The target was a transposase DDE domain-containing protein from Photobacterium.

Target sequence: MKQAASCYQAFFSAEDRFLNPHIVPGFEPDVIVDFIQSGLTLAGCYQSGTQMPNPLLQELFLRRVFFNLLQAINHRGHSRIFRRVCWDYLHCPLLALKKFYGNSEDGRRRFQRLQREIRQVQHSSGF

Starting antibody Fv, each chain numbered sequentially: VH: QVQLKESGPGLVQPSQTLSLTCTVSGFEDDYDYINWVRQATGRGLEWMGGVDTDREAYYNSALKSRLTITRDTSKSQVFLKMHSLQSEDTATYYCARLSIDWSTFIFGIDAWGQGTTVTVSS VL: DIQMTQSPASLSASLGETVTIECRASEDVGPLLAWYQQKPGKSPQLLIYNANKLYTGVPSRFSGSGSGTQYSLKINSLQSEDVASYFCQHMIQLPFTFGGGTKLELK

Predicted starting complex, target first:
């Protein structure tokens, strides 16, 4: 089992690169995918059925990946290519959040709020 | 501001069931998790368990067999029931909010009730 | 379960001194360590979250440090209002256990 400490280091390193405005052209997908994958891996450490389930932290990191992508899509300081790749990969954390929230009434309501956030950013960003 | 207030009996007899209510006001954030923490006089803090907004509860394994935490969102209330009380369950019981902030990665208990003292008479 | 051991259990210090309180976890708790202050007769209050981040409104004389299994709370230039019990807590897995506490008093 991978310890959460190493997952945290990988995630924060990937997040720092994702938030860095000086990404080498042509490496946008690499940076974005590494951020998403490291974040989903960290959230997975807390998943039900693991050795250390923690649904609060699982939700936190899934939402952190999702909203960081969403903010980047809406951030005019990023290149058009970077923002487009973020948009194209937004479904990865979104589907993970759909699975996490499940079919309960409260879970559906939380997921519907995420869908509203996407529509708002789509309107403001032009994607 | 989030405010939490515990209410319940001050005195309970051994083997009886404790019932406590936490009334929450001031925030309507769907991301608030309400926890129960207890403290015996002159002793440390013990996390007992908590409940999220979709009514899933999480428990300290040492207490799980006799502890139930539930929530009534329409009344902004969280309930604790604990069966088979013993003298070592004498403590101040707190309800507390676990703050999760997705944008800054904050994980901590940032609002506490005043606490309610429960004595299990011997 | 992860056991949290605080030291010292009690501490006396003079105004203006710097004090350090230690917290040891039986397993690696990553950055998910919090510190709480409980003044006499009051509820606990959050001081430090994520090992080293000051919570809103906490004076800068408080600081947290550490990683893995070893963590410290430091109070620079002790003030009279800092008389309290201090508790660490991990949140890396259930249950979210607390340390046994450190009672800080003035000499």
């Amino acid at each position: 089992m991978k310890q959460a400490a190493s997952c945290y280091q990988a995630f924060f390193s990937a997040e720092d690169r994702f938030l860095n405005p000086h990404i080498v052209p042509g490496f946008e997908p690499d940076v974005i995918v590494d951020f998403i994958q490291s974040g989903l891996t960290l959230a997975g450490c807390y998943q039900s059925g693991t050795q250390m389930p923690n649904p609060l932290l699982q939700e936190l990191f899934l939402r952190r990946v999702f909203f960081n992508l969403l903010q980047a899509i809406n951030h005019r300081g990023h290149s058009r290519i970077f923002r487009r790749v973020c948009w194209d990969y937004l479904h990865c954390p979104l589907l993970a959040l759909k699975k996490f929230y499940g079919n309960s009434e409260d879970g559906r309501r939380r997921f519907q709020r995420l869908q509203r956030e996407i529509r708002q950013v789509q309107h403001s960003s032009g994607f | 501001q989030v405010q939490l207030k515990e209410s319940g009996p001050g005195l309970v007899q051994p083997s009886q069931t404790l019932s406590l209510t936490c009334t929450v006001s001031g925030f309507e954030d769907d991301y608030d998790y309400i926890n129960w923490v207890r403290q015996a006089t002159g002793r440390g803090l013990e996390w007992m368990g908590g409940v999220d907004t979709d009514r899933e509860a999480y428990y300290n394994s040492a207490l799980k067999s006799r502890l139930t935490i539930t929530r009534d969102t329409s009344k902004s209330q969280v309930f604790l029931k604990m069966h088979s009380l013993q003298s070592e369950d004498t403590a101040t019981y707190y309800c507390a909010r676990l703050s999760i902030d997705w944008s800054t990665f904050i994980f901590g208990i940032d609002a506490w009730g005043q606490g309610t003292t429960v004595t299990v008479s011997s | 379960d992860i056991q949290m051991t605080q030291s010292p259990a009690s501490l006396s210090a003079s105004l203006g001194e710097t004090v350090t309180i230690e917290c040891r976890a039986s397993e690696d708790v990553g950055p998910l360590l919090a510190w709480y202050q409980q003044k006499p007769g009051k509820s606990p209050q959050l001081l430090i979250y994520n090992a080293n981040k000051l919570y809103t409104g906490v004076p800068s004389r408080f600081s947290g440090s550490g990683s893995g299994t070893q963590y410290s709370l430091k109070i620079n230039s002790l003030q009279s209002e800092d008389v309290a019990s201090y508790f660490c807590q991990h949140m890396i897995q259930l249950p979210f256990t607390f340390g046994g506490g450190t009672k800080l008093e003035l000499k």

All structures and binding changes here came from computational prediction, not measurement.

## Round 1

VH Y33->F (CDR-H1) and T53->D (CDR-H2) replaced residues that had packed on target L56 and hydrogen-bonded to target R110, respectively. The modelled interface improved, and both replacements were kept. F33 still met L56, while D53 formed a salt bridge with R110. Pairing an acid with arginine plausibly helped, though neither change was tested alone.

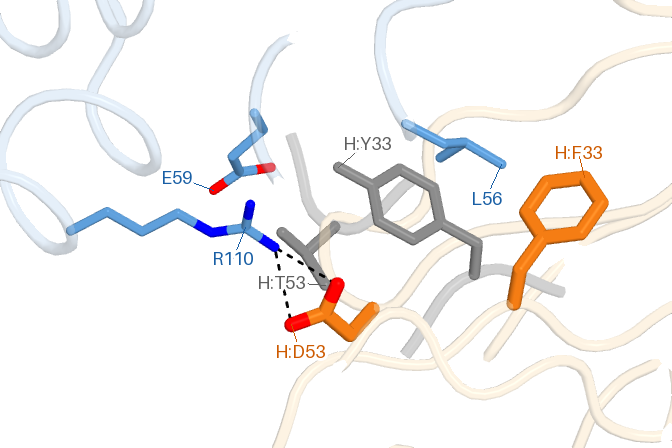
VH Y33->F and T53->D beside target L56, E59 and R110, with old side chains gray, new ones orange and target residues blue. Dashes in these pictures mark polar contacts in a single prediction; the description keeps to bonds found in a majority of the models.

## Round 2

VH S103->R (CDR-H3) came with VL P31->I (CDR-L1). S103 had shared a backbone hydrogen bond with target R64, and P31 had rested on target Y8. Predicted binding was far weaker. The pose shifted, and neither new residue held a steady contact. Arginine may have been too bulky or too positive beside R64.

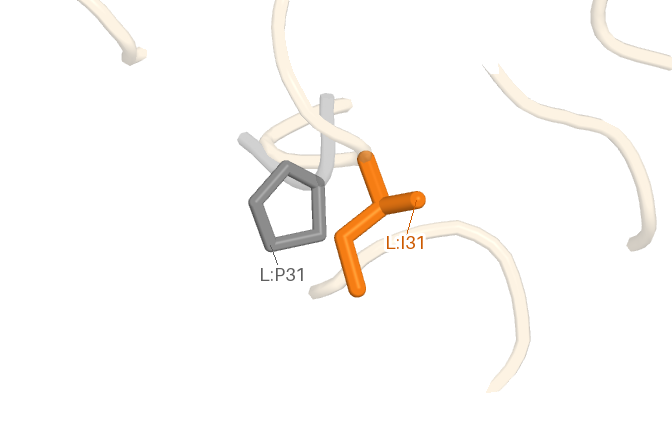
VL P31->I, with the old binder overlaid on the new pose.

## Round 3

VH D54->E joined VL P31->I and F96->N (CDR-L3). D54 had touched target D106 and formed salt bridges with R109 and R110; P31 and F96 had contacted target Y8 and L56. The variant ranked worse. In a shifted pose, E54 kept the R110 bridge but sat near negative D106, I31 only grazed the target, and N96 lost L56. Polar asparagine was probably a poor partner for leucine.

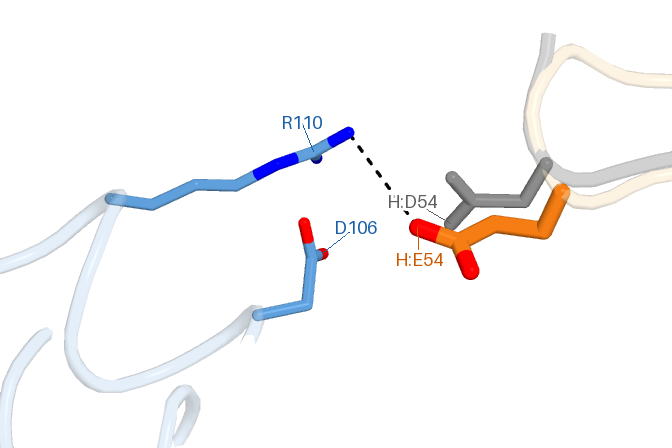
VH D54->E near target D106 and R110, with the poses overlaid.

## Round 4

VH Y31->D, VH Y58->V and VL I92->L were combined. Y31 had lain against target E59, R63 and R110, and Y58 against P55. I92 had touched target Y46 and M52, with a backbone hydrogen bond to N54. The modelled interface deteriorated sharply. D31 bridged to R110, V58 lost contact, and L92 moved toward Y8. The added salt bridge apparently could not offset the lost packing.

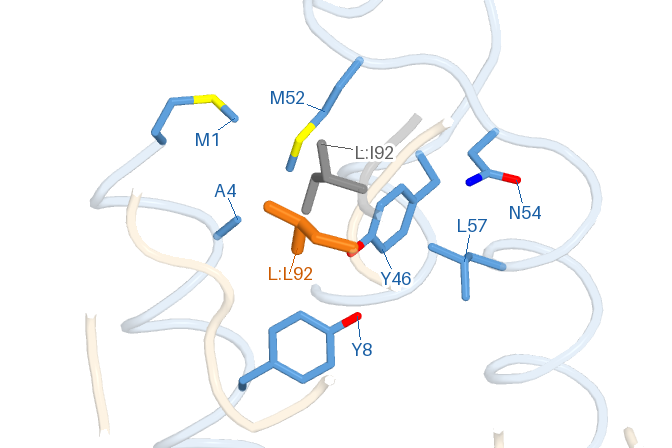
VL I92->L among target Y8, Y46, M52 and N54.

## Round 5

VH D54->E returned with F105->A and F107->V in CDR-H3. D54 had bridged to target R109 and R110, while the phenylalanines together covered target Y8, L56, L57, L60 and F61. The changes were predicted to weaken binding greatly. A105 touched only R64, V107 made no steady contact, and E54 formed no salt bridge. Small side chains likely left the hydrophobic patch underfilled.

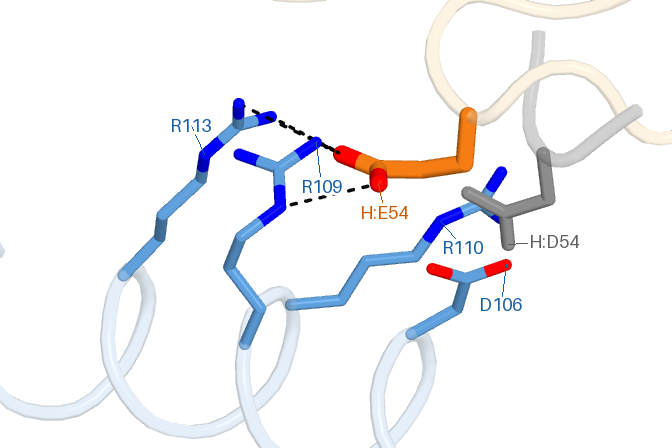
VH D54->E near target D106, R109, R110 and R113.

## Round 6

VH F33->Y, VH F107->Y and VL G30->S each added a hydroxyl. F33 had contacted target L56, F107 both L56 and L57, and G30 had just brushed A4. This design ranked far worse. Y33 gained a hydrogen bond to E59, Y107 traded L56 for L60, and S30 made only faint contact. A hydroxyl among leucines may have been costly, and VH D54 also lost its R110 bridge.

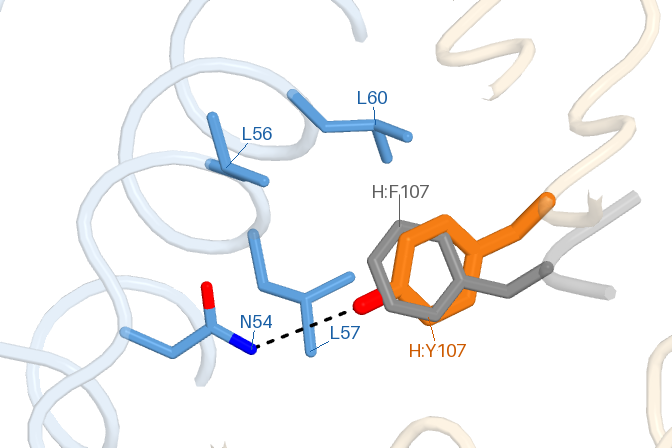
VH F107->Y beside target L56, L57 and L60.

## Round 7

VH D54->E was paired with VL D28->S. D54 had bridged to target R109 and R110, whereas D28 had scarcely reached Q3. Predicted binding was essentially unchanged, and neither replacement was kept. E54 retained the R110 bridge, and S28 hydrogen-bonded to the backbone of target M1. Glutamate thus seemed tolerable, suggesting that its companions drove the losses in rounds 3 and 5.

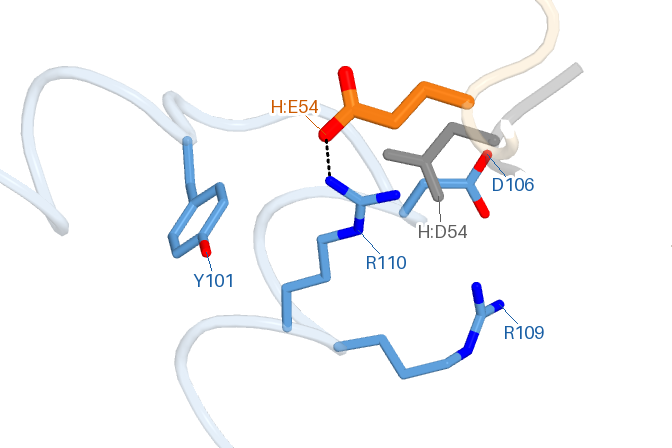
VH D54->E near target D106, R109 and R110.

## Round 8

The VH replacements were D29->E, D54->L and F107->I. D29 had skimmed target R113, D54 had paired with R109 and R110, and F107 had covered L56 and L57. Predicted binding became much weaker. The pose moved, E29 and I107 lacked steady contacts, and L54 lay against target Y101 and D106. Losing both a charge pair and an aromatic ring probably contributed.

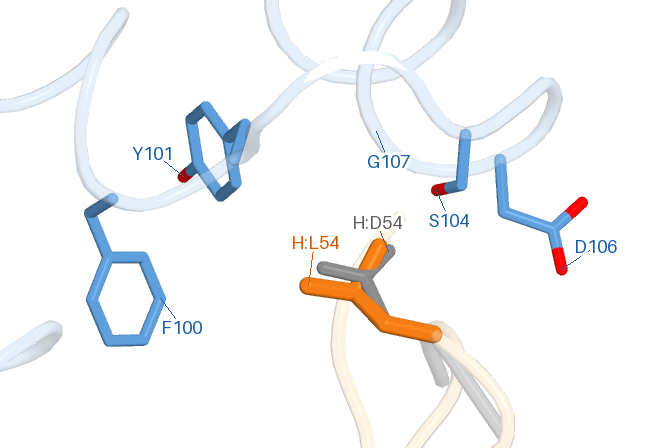
VH D54->L near target Y101 and D106, with the poses overlaid.

## Round 9

VH S103->N and T104->S altered neighbours at target R64, which S103 had engaged through a backbone hydrogen bond and T104 had touched lightly. The pair was predicted to impair binding severely. Neither new residue held contact, and VH W102 lost its own backbone bond to R64. As in round 2, a larger residue at 103 may have disturbed the loop's fit.

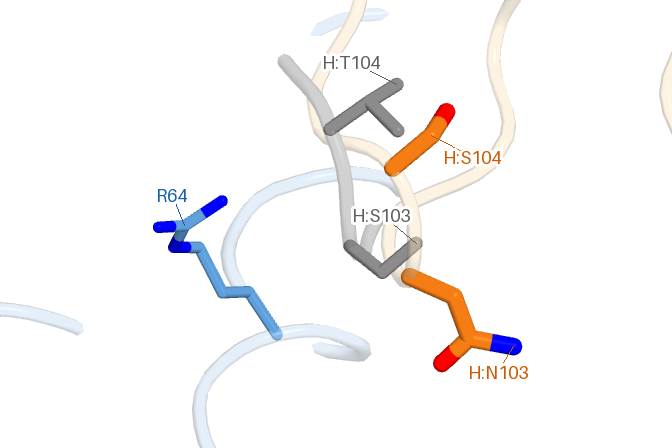
VH S103->N and T104->S beside target R64.

## Round 10

VH Y31->D, VH W102->Y and VL P31->D came together. Y31 had contacted target E59, R63 and R110, W102 had spanned R63, R64 and F67, and P31 had met Y8. The result ranked far worse. No reliable pose emerged, so contacts could not explain the loss, although less aromatic surface was a plausible cause.

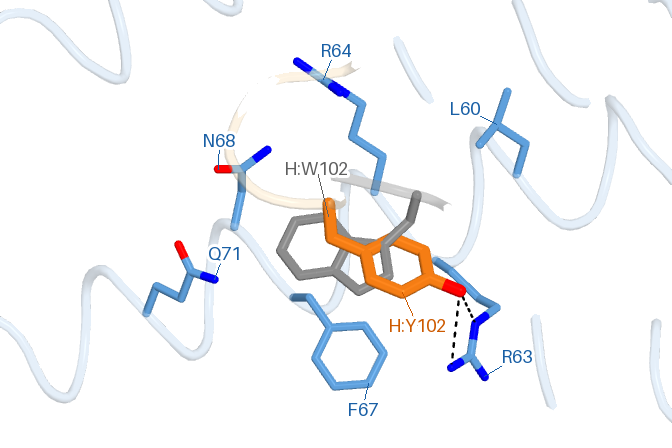
VH W102->Y near target R63, R64 and F67.

## Round 11

VH Y58->F accompanied VL I92->L. Y58 had rested on target P55, and I92 had engaged Y46, M52 and N54. The modelled interface deteriorated greatly. F58 still met P55, but L92 again turned to Y8, exchanging the N54 backbone bond for one with Y46. This repeat of round 4 suggested that isoleucine's branching fitted better, though L92 was never isolated.

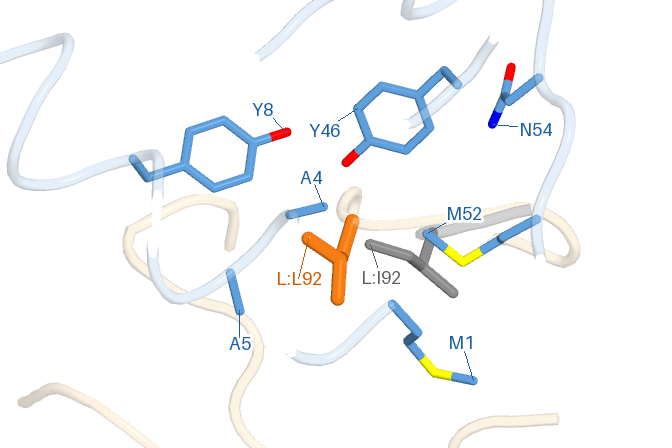
VL I92->L among target Y8, Y46, M52 and N54.

## Round 12

VH D52->T and G108->S were combined with VL P31->I. Only P31 had held a steady contact, with target Y8. Predicted binding was stronger, and all three were carried into the best design so far. I31 packed on Y8, T52 grazed L56, S108 had no steady contact, and VL D28 settled against target M1. These modest changes did not clearly explain the gain, but suggested that I31 alone had not caused the losses in rounds 2 and 3.

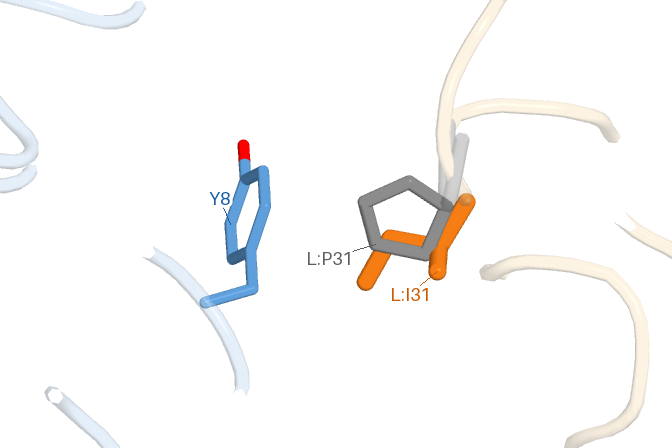
VL P31->I beside target Y8.

## Round 13

VH F33->V and VL D28->M were tried next. F33 had packed on target L56, and D28 had hydrogen-bonded to the backbone of M1 and K2. The variant ranked far below the round 12 design. No dependable pose was found, leaving the cause uncertain; valine may have been too short to reach L56.

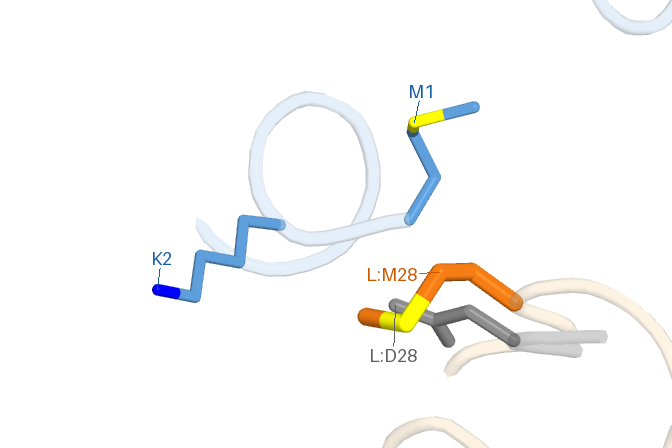
VL D28->M near target M1 and K2, overlaid on the earlier pose.

## Round 14

VH I100->L came with VL D28->G and G30->M. I100 had brushed target L60, D28 had bonded to M1 and K2, and G30 had lacked steady contact. The design ranked about the same and was not adopted. L100 reached L56, and M30 met target M1, A4 and A5. This packing perhaps balanced the loss of D28's hydrogen bonds and of VL I31's contact with Y8.

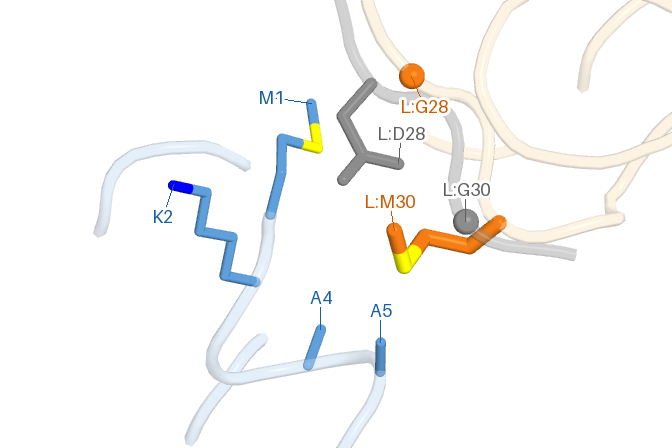
VL G30->M and D28->G near target M1, K2, A4 and A5.

## What the predictions favored

The round 12 design was best overall and ranked far better than the start, with a confidently modelled interface. It carried VH Y33->F, D52->T, T53->D and G108->S, plus VL P31->I.

Final sequences: VH: QVQLKESGPGLVQPSQTLSLTCTVSGFEDDYDFINWVRQATGRGLEWMGGVTDDREAYYNSALKSRLTITRDTSKSQVFLKMHSLQSEDTATYYCARLSIDWSTFIFSIDAWGQGTTVTVSS VL: DIQMTQSPASLSASLGETVTIECRASEDVGILLAWYQQKPGKSPQLLIYNANKLYTGVPSRFSGSGSGTQYSLKINSLQSEDVASYFCQHMIQLPFTFGGGTKLELK

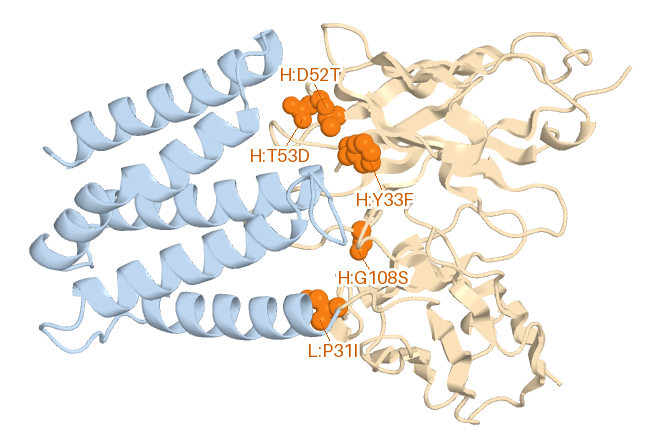
The final complex, with the target pale blue, the binder pale orange and changed side chains as orange spheres.

The predictions favored aromatic coverage of the target's hydrophobic patch: VH F105 on Y8, F12, L60 and F61, VH F107 on L56 and L57, and VH F33 and VL F96 on L56. They also favored large rings at VH Y31 and W102, against target R63, and isoleucine at VL 92, beside target M52 and N54. Acids at VH 53 and 54 suited target R110, and a small serine at VH 103 suited R64.

VL 28 and 30 appeared more permissive. Although replacements were always tested in groups, the predictions argued against shrinking the aromatics, adding polar groups against the leucines, enlarging VH 103, removing the charge at VH 54, or placing leucine at VL 92.